Shaping a minibinder against a Ruminococcus HD domain protein

An aspartate sits in a loop just past a greasy stretch of helix on the HD domain-containing protein from Ruminococcus. It puts a negative charge at the edge of a site otherwise rich in alanine, leucine and methionine. That site was the target for an 83-residue helical minibinder. All the structures and binding changes described here came from computation, and none was measured in the lab.

The target sequence, possibly one domain of the full protein, was: MASMSQLTMAMVTLYSGDPKRIQHFMKVYAFAKMIAEEEQLGAKQREIVEAAALVHDIGIHAAEKKYRSAAGEYQEIEGPPIARAMLMALDFSPALINRVCDMVAHHHSYDKIDEVDLQILIEADFMVNAYEDGLPKRNIKSFRDKIFRTETGIHYLNELFALEN

The starting binder was: VPFEDLSPEEKKARFREIAEMVLAPFGEDEENEEIYDHMVEVAADADTQGDLAFILVMYYRALAGDADAEEEIAEFRERKRRQ

Computed backbone of the complex, before any changes:
Amino acid sequence: MASMSQLTMAMVTLYSGDPKRIQHFMKVYAFAKMIAEEEQLGAKQREIVEAAALVHDIGIHAAEKKYRSAAGEYQEIEGPPIARAMLMALDFSPALINRVCDMVAHHHSYDKIDEVDLQILIEADFMVNAYEDGLPKRNIKSFRDKIFRTETGIHYLNELFALEN
Amino acid sequence: VPFEDLSPEEKKARFREIAEMVLAPFGEDEENEEIYDHMVEVAADADTQGDLAFILVMYYRALAGDADAEEEIAEFRERKRRQ
Repeated sequence: MASMSQLTMAMVTLYSGDPKRIQHFMKVYAFAKMIAEEEQLGAKQREIVEAAALVHDIGIHAAEKKYRSAAGEYQEIEGPPIARAMLMALDFSPALINRVCDMVAHHHSYDKIDEVDLQILIEADFMVNAYEDGLPKRNIKSFRDKIFRTETGIHYLNELFALEN
Repeated sequence: VPFEDLSPEEKKARFREIAEMVLAPFGEDEENEEIYDHMVEVAADADTQGDLAFILVMYYRALAGDADAEEEIAEFRERKRRQ
């Protein structure tokens, strides 16, 4: 049976020796899971958010090798087929696989956020990136004001970085 | 049937099914066919669904010209031999 534990183990194994990447997707997973629960998403959509958070960067190595860059547009090209193969091998449902792959294809496309599951992924990913990349508060506030929409995500971001309204 | 109970041939068949559905668009290049055949043989060594997933990802990277994918596969097979 497919599970987040199996998916986590597969992702950790895939990125063996790369603690930066492993810690990144584990942190994104934790934030995305908590936001989805607090925003009261149904069980199926929570599962989609959780899986998407774990695999969202699955295209990084392929993008780096193929384009010598892990820029978002290259990740959005390379990630979906890899995510589909991973999730199929682990026997996730077709509905989850299709939605997760679509989310991976758009997780850096902030002008076309179609549903709350992708919104949560983008918010969780940003919170982690903002800390890891050492973004200035001014840049964090700007992204919050332009892109964040969930009450929970806004609250977490404000607390993490001591932001003012 | 649990993945660990599949025969080597059933594991190869599962690899083929997924690769052809998702990754086959890389064409019919003779080099790609050699990579495919190699990875199919490696799939017989998978103990878990996670192993199969790993091999599929390395196949995709190898198709994209990532020479490190073959090294990753060689290391995977060495680990399985030592178990």

The binder met the target mainly through its first and third helices. The first lay along target P81, R84, A85, M88 and A89, with binder R14 forming a salt bridge to that aspartate, D91. The third reached across target L14, I82, M86 and L90. Each design was built on and compared with the best so far, called the reference.

Under A53F, predicted binding to the target was far worse. Binder A53, in the third helix, had rested against target M86, and with phenylalanine there the model could not place the binder reliably. Alanine offers only a methyl group, so the likely explanation was that a ring did not fit between the two proteins. The starting design remained the reference.

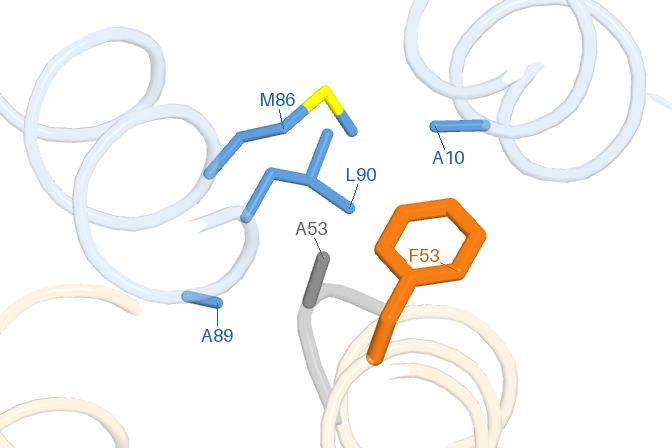
A53F is shown near target A10, M86, A89 and L90, with the old side chain in gray, the new one in orange and target residues in blue. Only one of the repeated predictions is pictured each time, with dashes for its possible hydrogen bonds; the text follows the consensus of the predictions, so the two can differ.

When we introduced Q49K, the prediction was tighter binding. In the binder's third helix, the glutamine had hydrogen-bonded to target Q6 and D91 and leaned on L90. Lysine gave up those hydrogen bonds, kept the L90 contact and formed a salt bridge with D91. Its long hydrocarbon stem and charged tip plausibly suited a spot where a leucine adjoins an acid. This design became the reference.

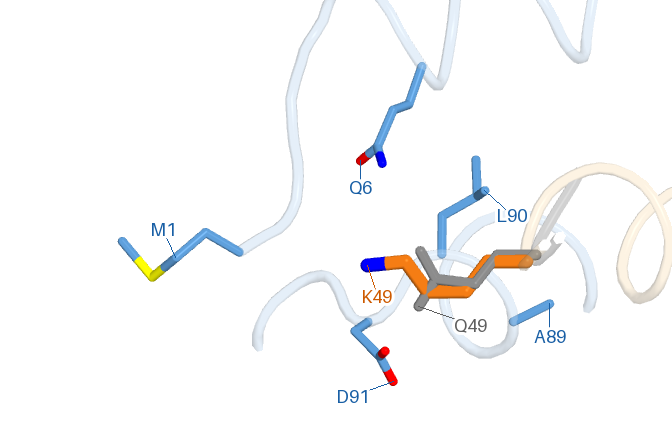
Q49K is shown with target M1, Q6, A89, L90 and D91.

When I18A+P25V was applied to the binder, predicted binding went up. Both positions lie in the first helix. Binder I18 had touched target A85, M88 and A89, whereas alanine reached only A85. Binder P25 had made no consistent contact, but valine settled against target P81 and I82, and its backbone hydrogen-bonded to target K66. The pose shifted too, bringing binder M21 onto target R84 and A85, and binder V22 onto target I82. Less bulk at one point and a new nonpolar contact at another may have let the helix sit better, though neither replacement could be credited alone. Both were carried forward.

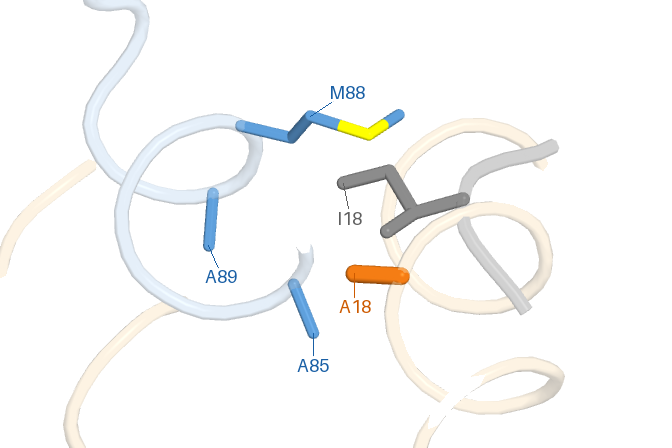
I18A is shown with target A85, M88 and A89.

Under E33K, modelled binding was worse. This position in the binder's second helix had no lasting contact with the target as either residue. Elsewhere, binder V22 lost target I82, and binder Y60 lost a hydrogen bond to the backbone of target H61. The contacts did not reveal how a remote charge reversal would cause this, and the replacement was dropped.

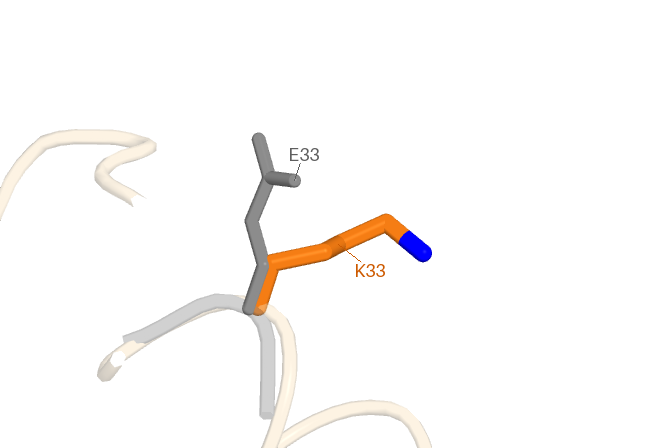
E33K is shown with no target residue near enough to draw.

Introducing L63I gave looser predicted binding. Both residues, in the binder's third helix, hydrogen-bonded to target K65 through their backbone, while binder V22 and Y60 lost contacts nearby. Isoleucine branches close to the backbone and is less comfortable in a helix than leucine, which may have mattered, but the local contact explained nothing. Leucine stayed.

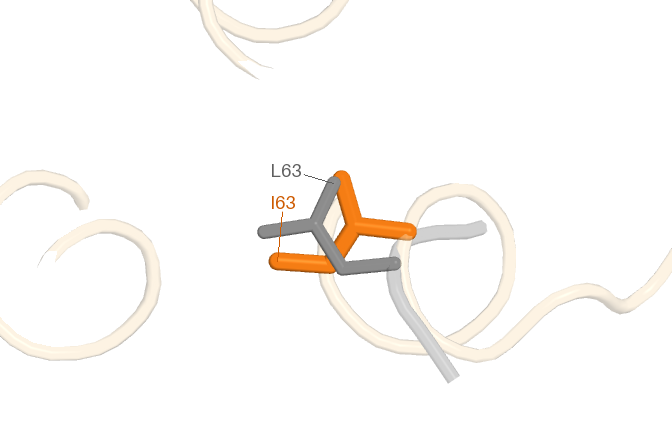
L63I is shown with no target residue within drawing range.

With F54Y applied, predicted binding stayed about flat. Binder F54, in the third helix, lay against target T13, and tyrosine did the same. The ring appeared to supply the contact, with the added hydroxyl tolerated but unrewarded. The reference was unchanged.

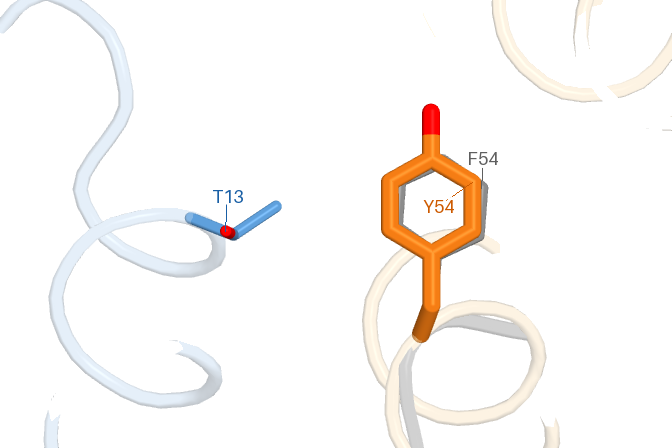
F54Y is shown beside target T13.

Under F26V+A53F, binding was predicted to be far worse. In the reference, binder F26 touched target A62 and K65, and binder A53 now sat against target L90. The variant yielded no trustworthy arrangement of the complex. A53F had already done this alone in the starting design, so crowding at binder position 53 was the likely cause, and the effect of shrinking F26 remained unknown. Neither replacement was kept.

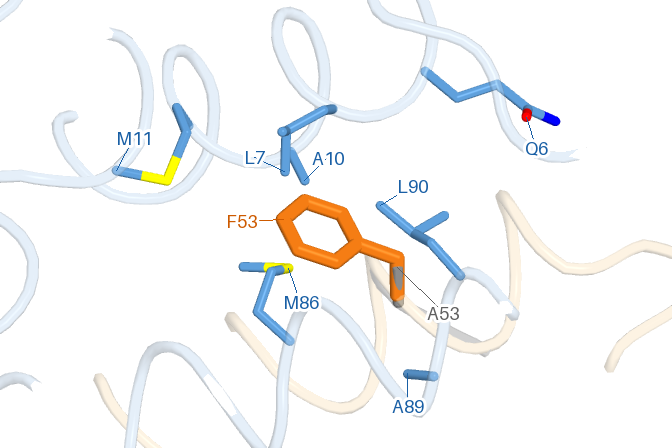
A53F is shown with the variant laid onto the earlier design's pose, among target residues including A10, M86, A89 and L90.

When we introduced G50Q+R61S, the model showed roughly steady binding. In the third helix, binder G50 had only grazed target Q6 and L90, and glutamine made fuller contact with Q6. Binder R61 had hydrogen-bonded to the backbone of target T13 and lain against L14, whereas serine merely brushed L14. A gain may have offset a loss, or neither may have mattered much. The reference stood.

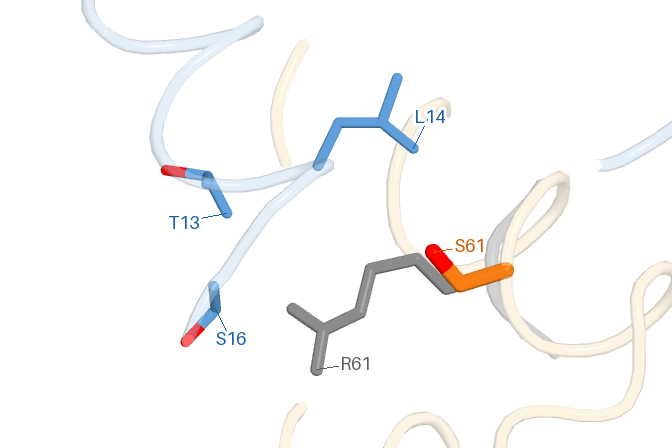
R61S is shown with target T13, L14 and S16.

When L56E+R61K was applied, predicted binding fell sharply. Binder L56, in the third helix, had rested on target A85, and glutamate now brought a charge to that same nonpolar spot. Binder K61 lacked the arginine's hydrogen bond and only skimmed target T13, L14 and S16, while binder M21 lost target A85 and M88. Since the design with serine at 61 had held level, the cost of shielding glutamate from water seemed the likelier cause, although it was not tested alone. Both were discarded.

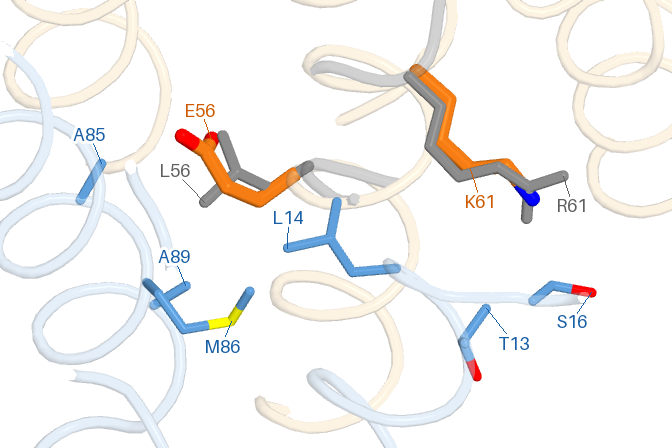
L56E and R61K are shown with target T13, L14, S16, A85, M86 and A89.

Under K49E+E72Y, computed binding was worse. In the reference's shifted pose, binder K49 touched target L90 and hydrogen-bonded to the backbone of target M1. Glutamate kept L90 but lost the hydrogen bond and placed its negative charge near target D91. Binder position 72, in the fourth helix, stayed clear of the interface. Repulsion between the acids was a reasonable reading, though the pairing left it unproven. The reference was retained.

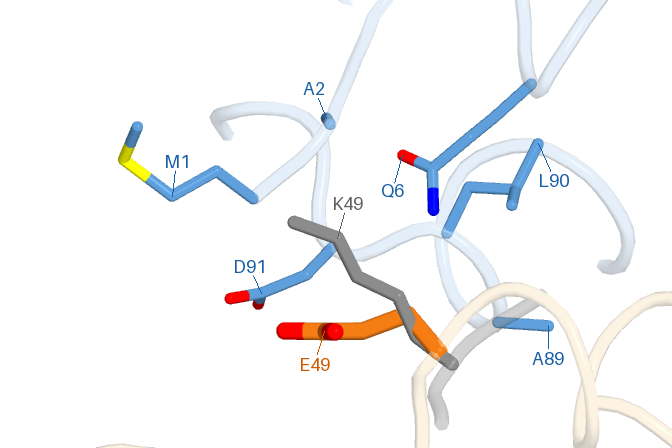
K49E is shown with target M1, A2, Q6, A89, L90 and D91.

Introducing R14E+V25I led to much looser predicted binding. Binder R14 had formed a salt bridge with target D91, and glutamate made no regular contact at all. Binder I25 preserved the valine's contacts with target K66, P81 and I82, but its neighbors V22 and F26 lost target I82 and A62, respectively. The broken charge pair was an obvious suspect, yet the larger isoleucine could also have nudged the helix. Neither went forward.

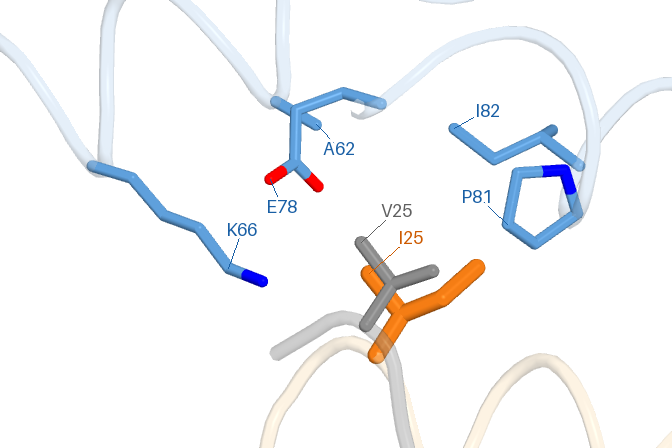
V25I is shown with target A62, K66, E78, P81 and I82.

With E17D+V25A applied, modelled binding went down. Binder position 17, in the first helix, only brushed target M88 with either acid. Binder A25 kept the backbone hydrogen bond to target K66 and the contact with I82, but no longer reached P81. Alanine was perhaps too small to cover that patch, though the shorter acid might have contributed. The reference again stayed as it was.

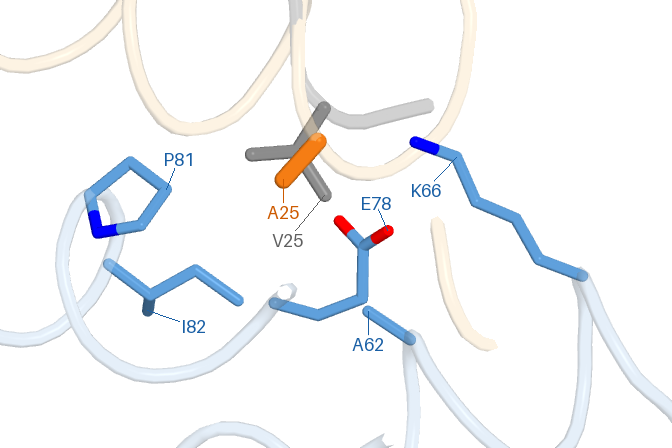
V25A is shown with target A62, K66, E78, P81 and I82.

Under L63H+E72Q, predicted binding was far worse. Binder H63 retained the backbone hydrogen bond to target K65, and binder position 72 remained away from the target. Binder V22 and Y60 lost contacts much as they had in milder declines, so the interface did not account for the size of this one. The pair was set aside.

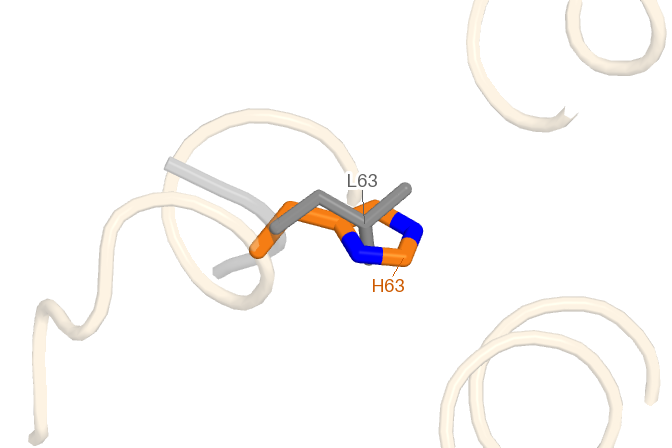
L63H is shown with no target residue close enough to appear.

When we introduced M21Y+Y60I, the model predicted tighter binding. Binder M21 had lain across target R84, A85 and M88. Tyrosine kept R84 and M88 and exchanged A85 for P81, a proline being a good partner for an aromatic ring. Binder Y60 had touched target L14, H61 and I82 and hydrogen-bonded to the backbone of target I58, H61 and A62, while isoleucine touched only L14. Meanwhile, binder F26 and A64 gained target H61, and binder L56 gained target M86. Removing one bulky ring may have let its neighbors close in as the new ring spread over the other helix. The gain belonged to the pair, which entered the reference together.

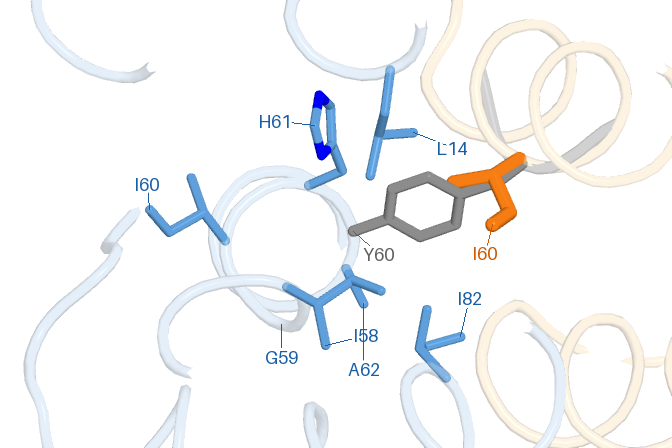
Y60I is shown among target residues including L14, I58, H61, A62 and I82.

When K49L was applied, predicted binding held about level. By now binder K49 contacted only target L90, and leucine touched both L90 and D91. This suggested that a positive charge was dispensable here, at least in this pose, and that a hydrocarbon surface against L90 sufficed. Lysine was kept.

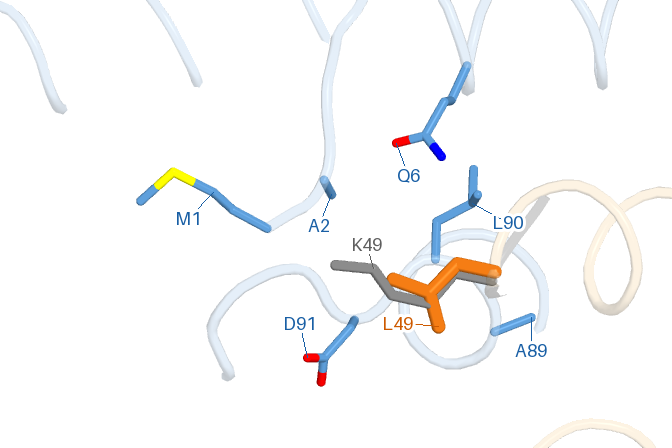
K49L is shown with target M1, A2, Q6, A89, L90 and D91.

Under E17D+L56Y, computed binding was far worse. Binder D17 skimmed target M88 just as glutamate had. Binder L56 had nestled against target A85 and M86, but tyrosine left both for A89, and binder F26 and K49 lost target H61 and L90, respectively. The ring was probably too large for the leucine's place. E17D had also appeared in an earlier decline, however, and could not be cleared. Neither replacement was adopted.

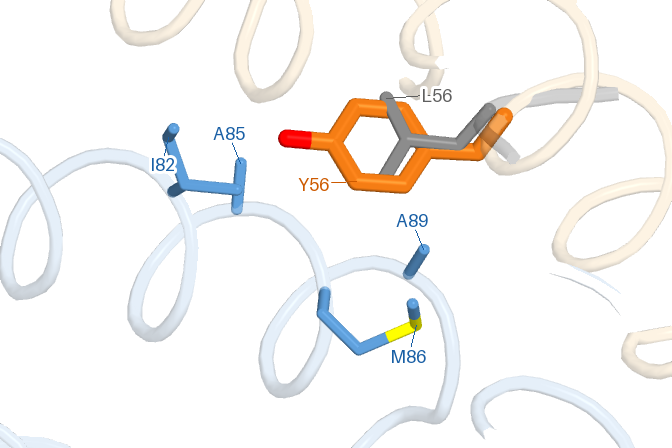
L56Y is shown with target I82, A85, M86 and A89.

The best design overall carried I18A+M21Y+P25V+Q49K+Y60I. It was predicted to bind far better than the start, with a confidently modelled interface.

Its sequence was: VPFEDLSPEEKKARFREAAEYVLAVFGEDEENEEIYDHMVEVAADADTKGDLAFILVMYIRALAGDADAEEEIAEFRERKRRQ

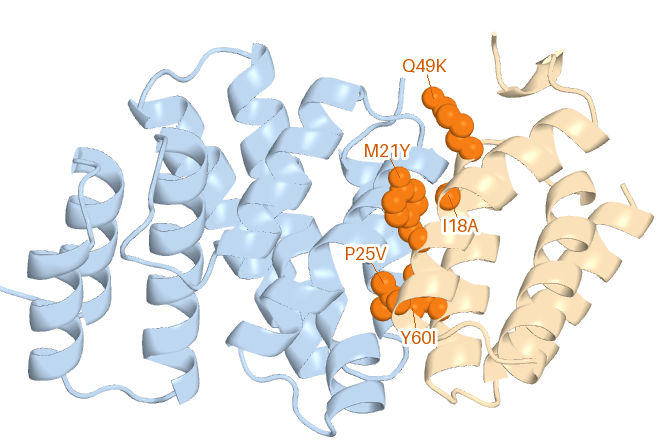
The final complex is shown with the target in pale blue, the binder in pale orange and side chains that differ from the start as orange spheres.

For this target, the predictions favored closely fitted nonpolar side chains on two binder helices. On the first, that meant a small residue at 18 facing target A85, a ring at 21 over target P81, R84 and M88, and valines at 22 and 25 against target I82, with F26 by target H61, A62 and K65. On the third, it meant lysine or leucine at 49 and a small alanine at 53 against target L90, either phenylalanine or tyrosine at 54 by target T13, leucine at 56 over target A85 and M86, and V57 and I60 against target L14. Several of these preferences rested on paired replacements, and those for V22 and V57 on contacts alone.

The clearest thing to avoid was a bulky ring at binder position 53. The predictions also leaned against charge or extra bulk at 56, resizing the valine at 25, replacing the leucine at 63, and acids at 14 or 49, near target D91.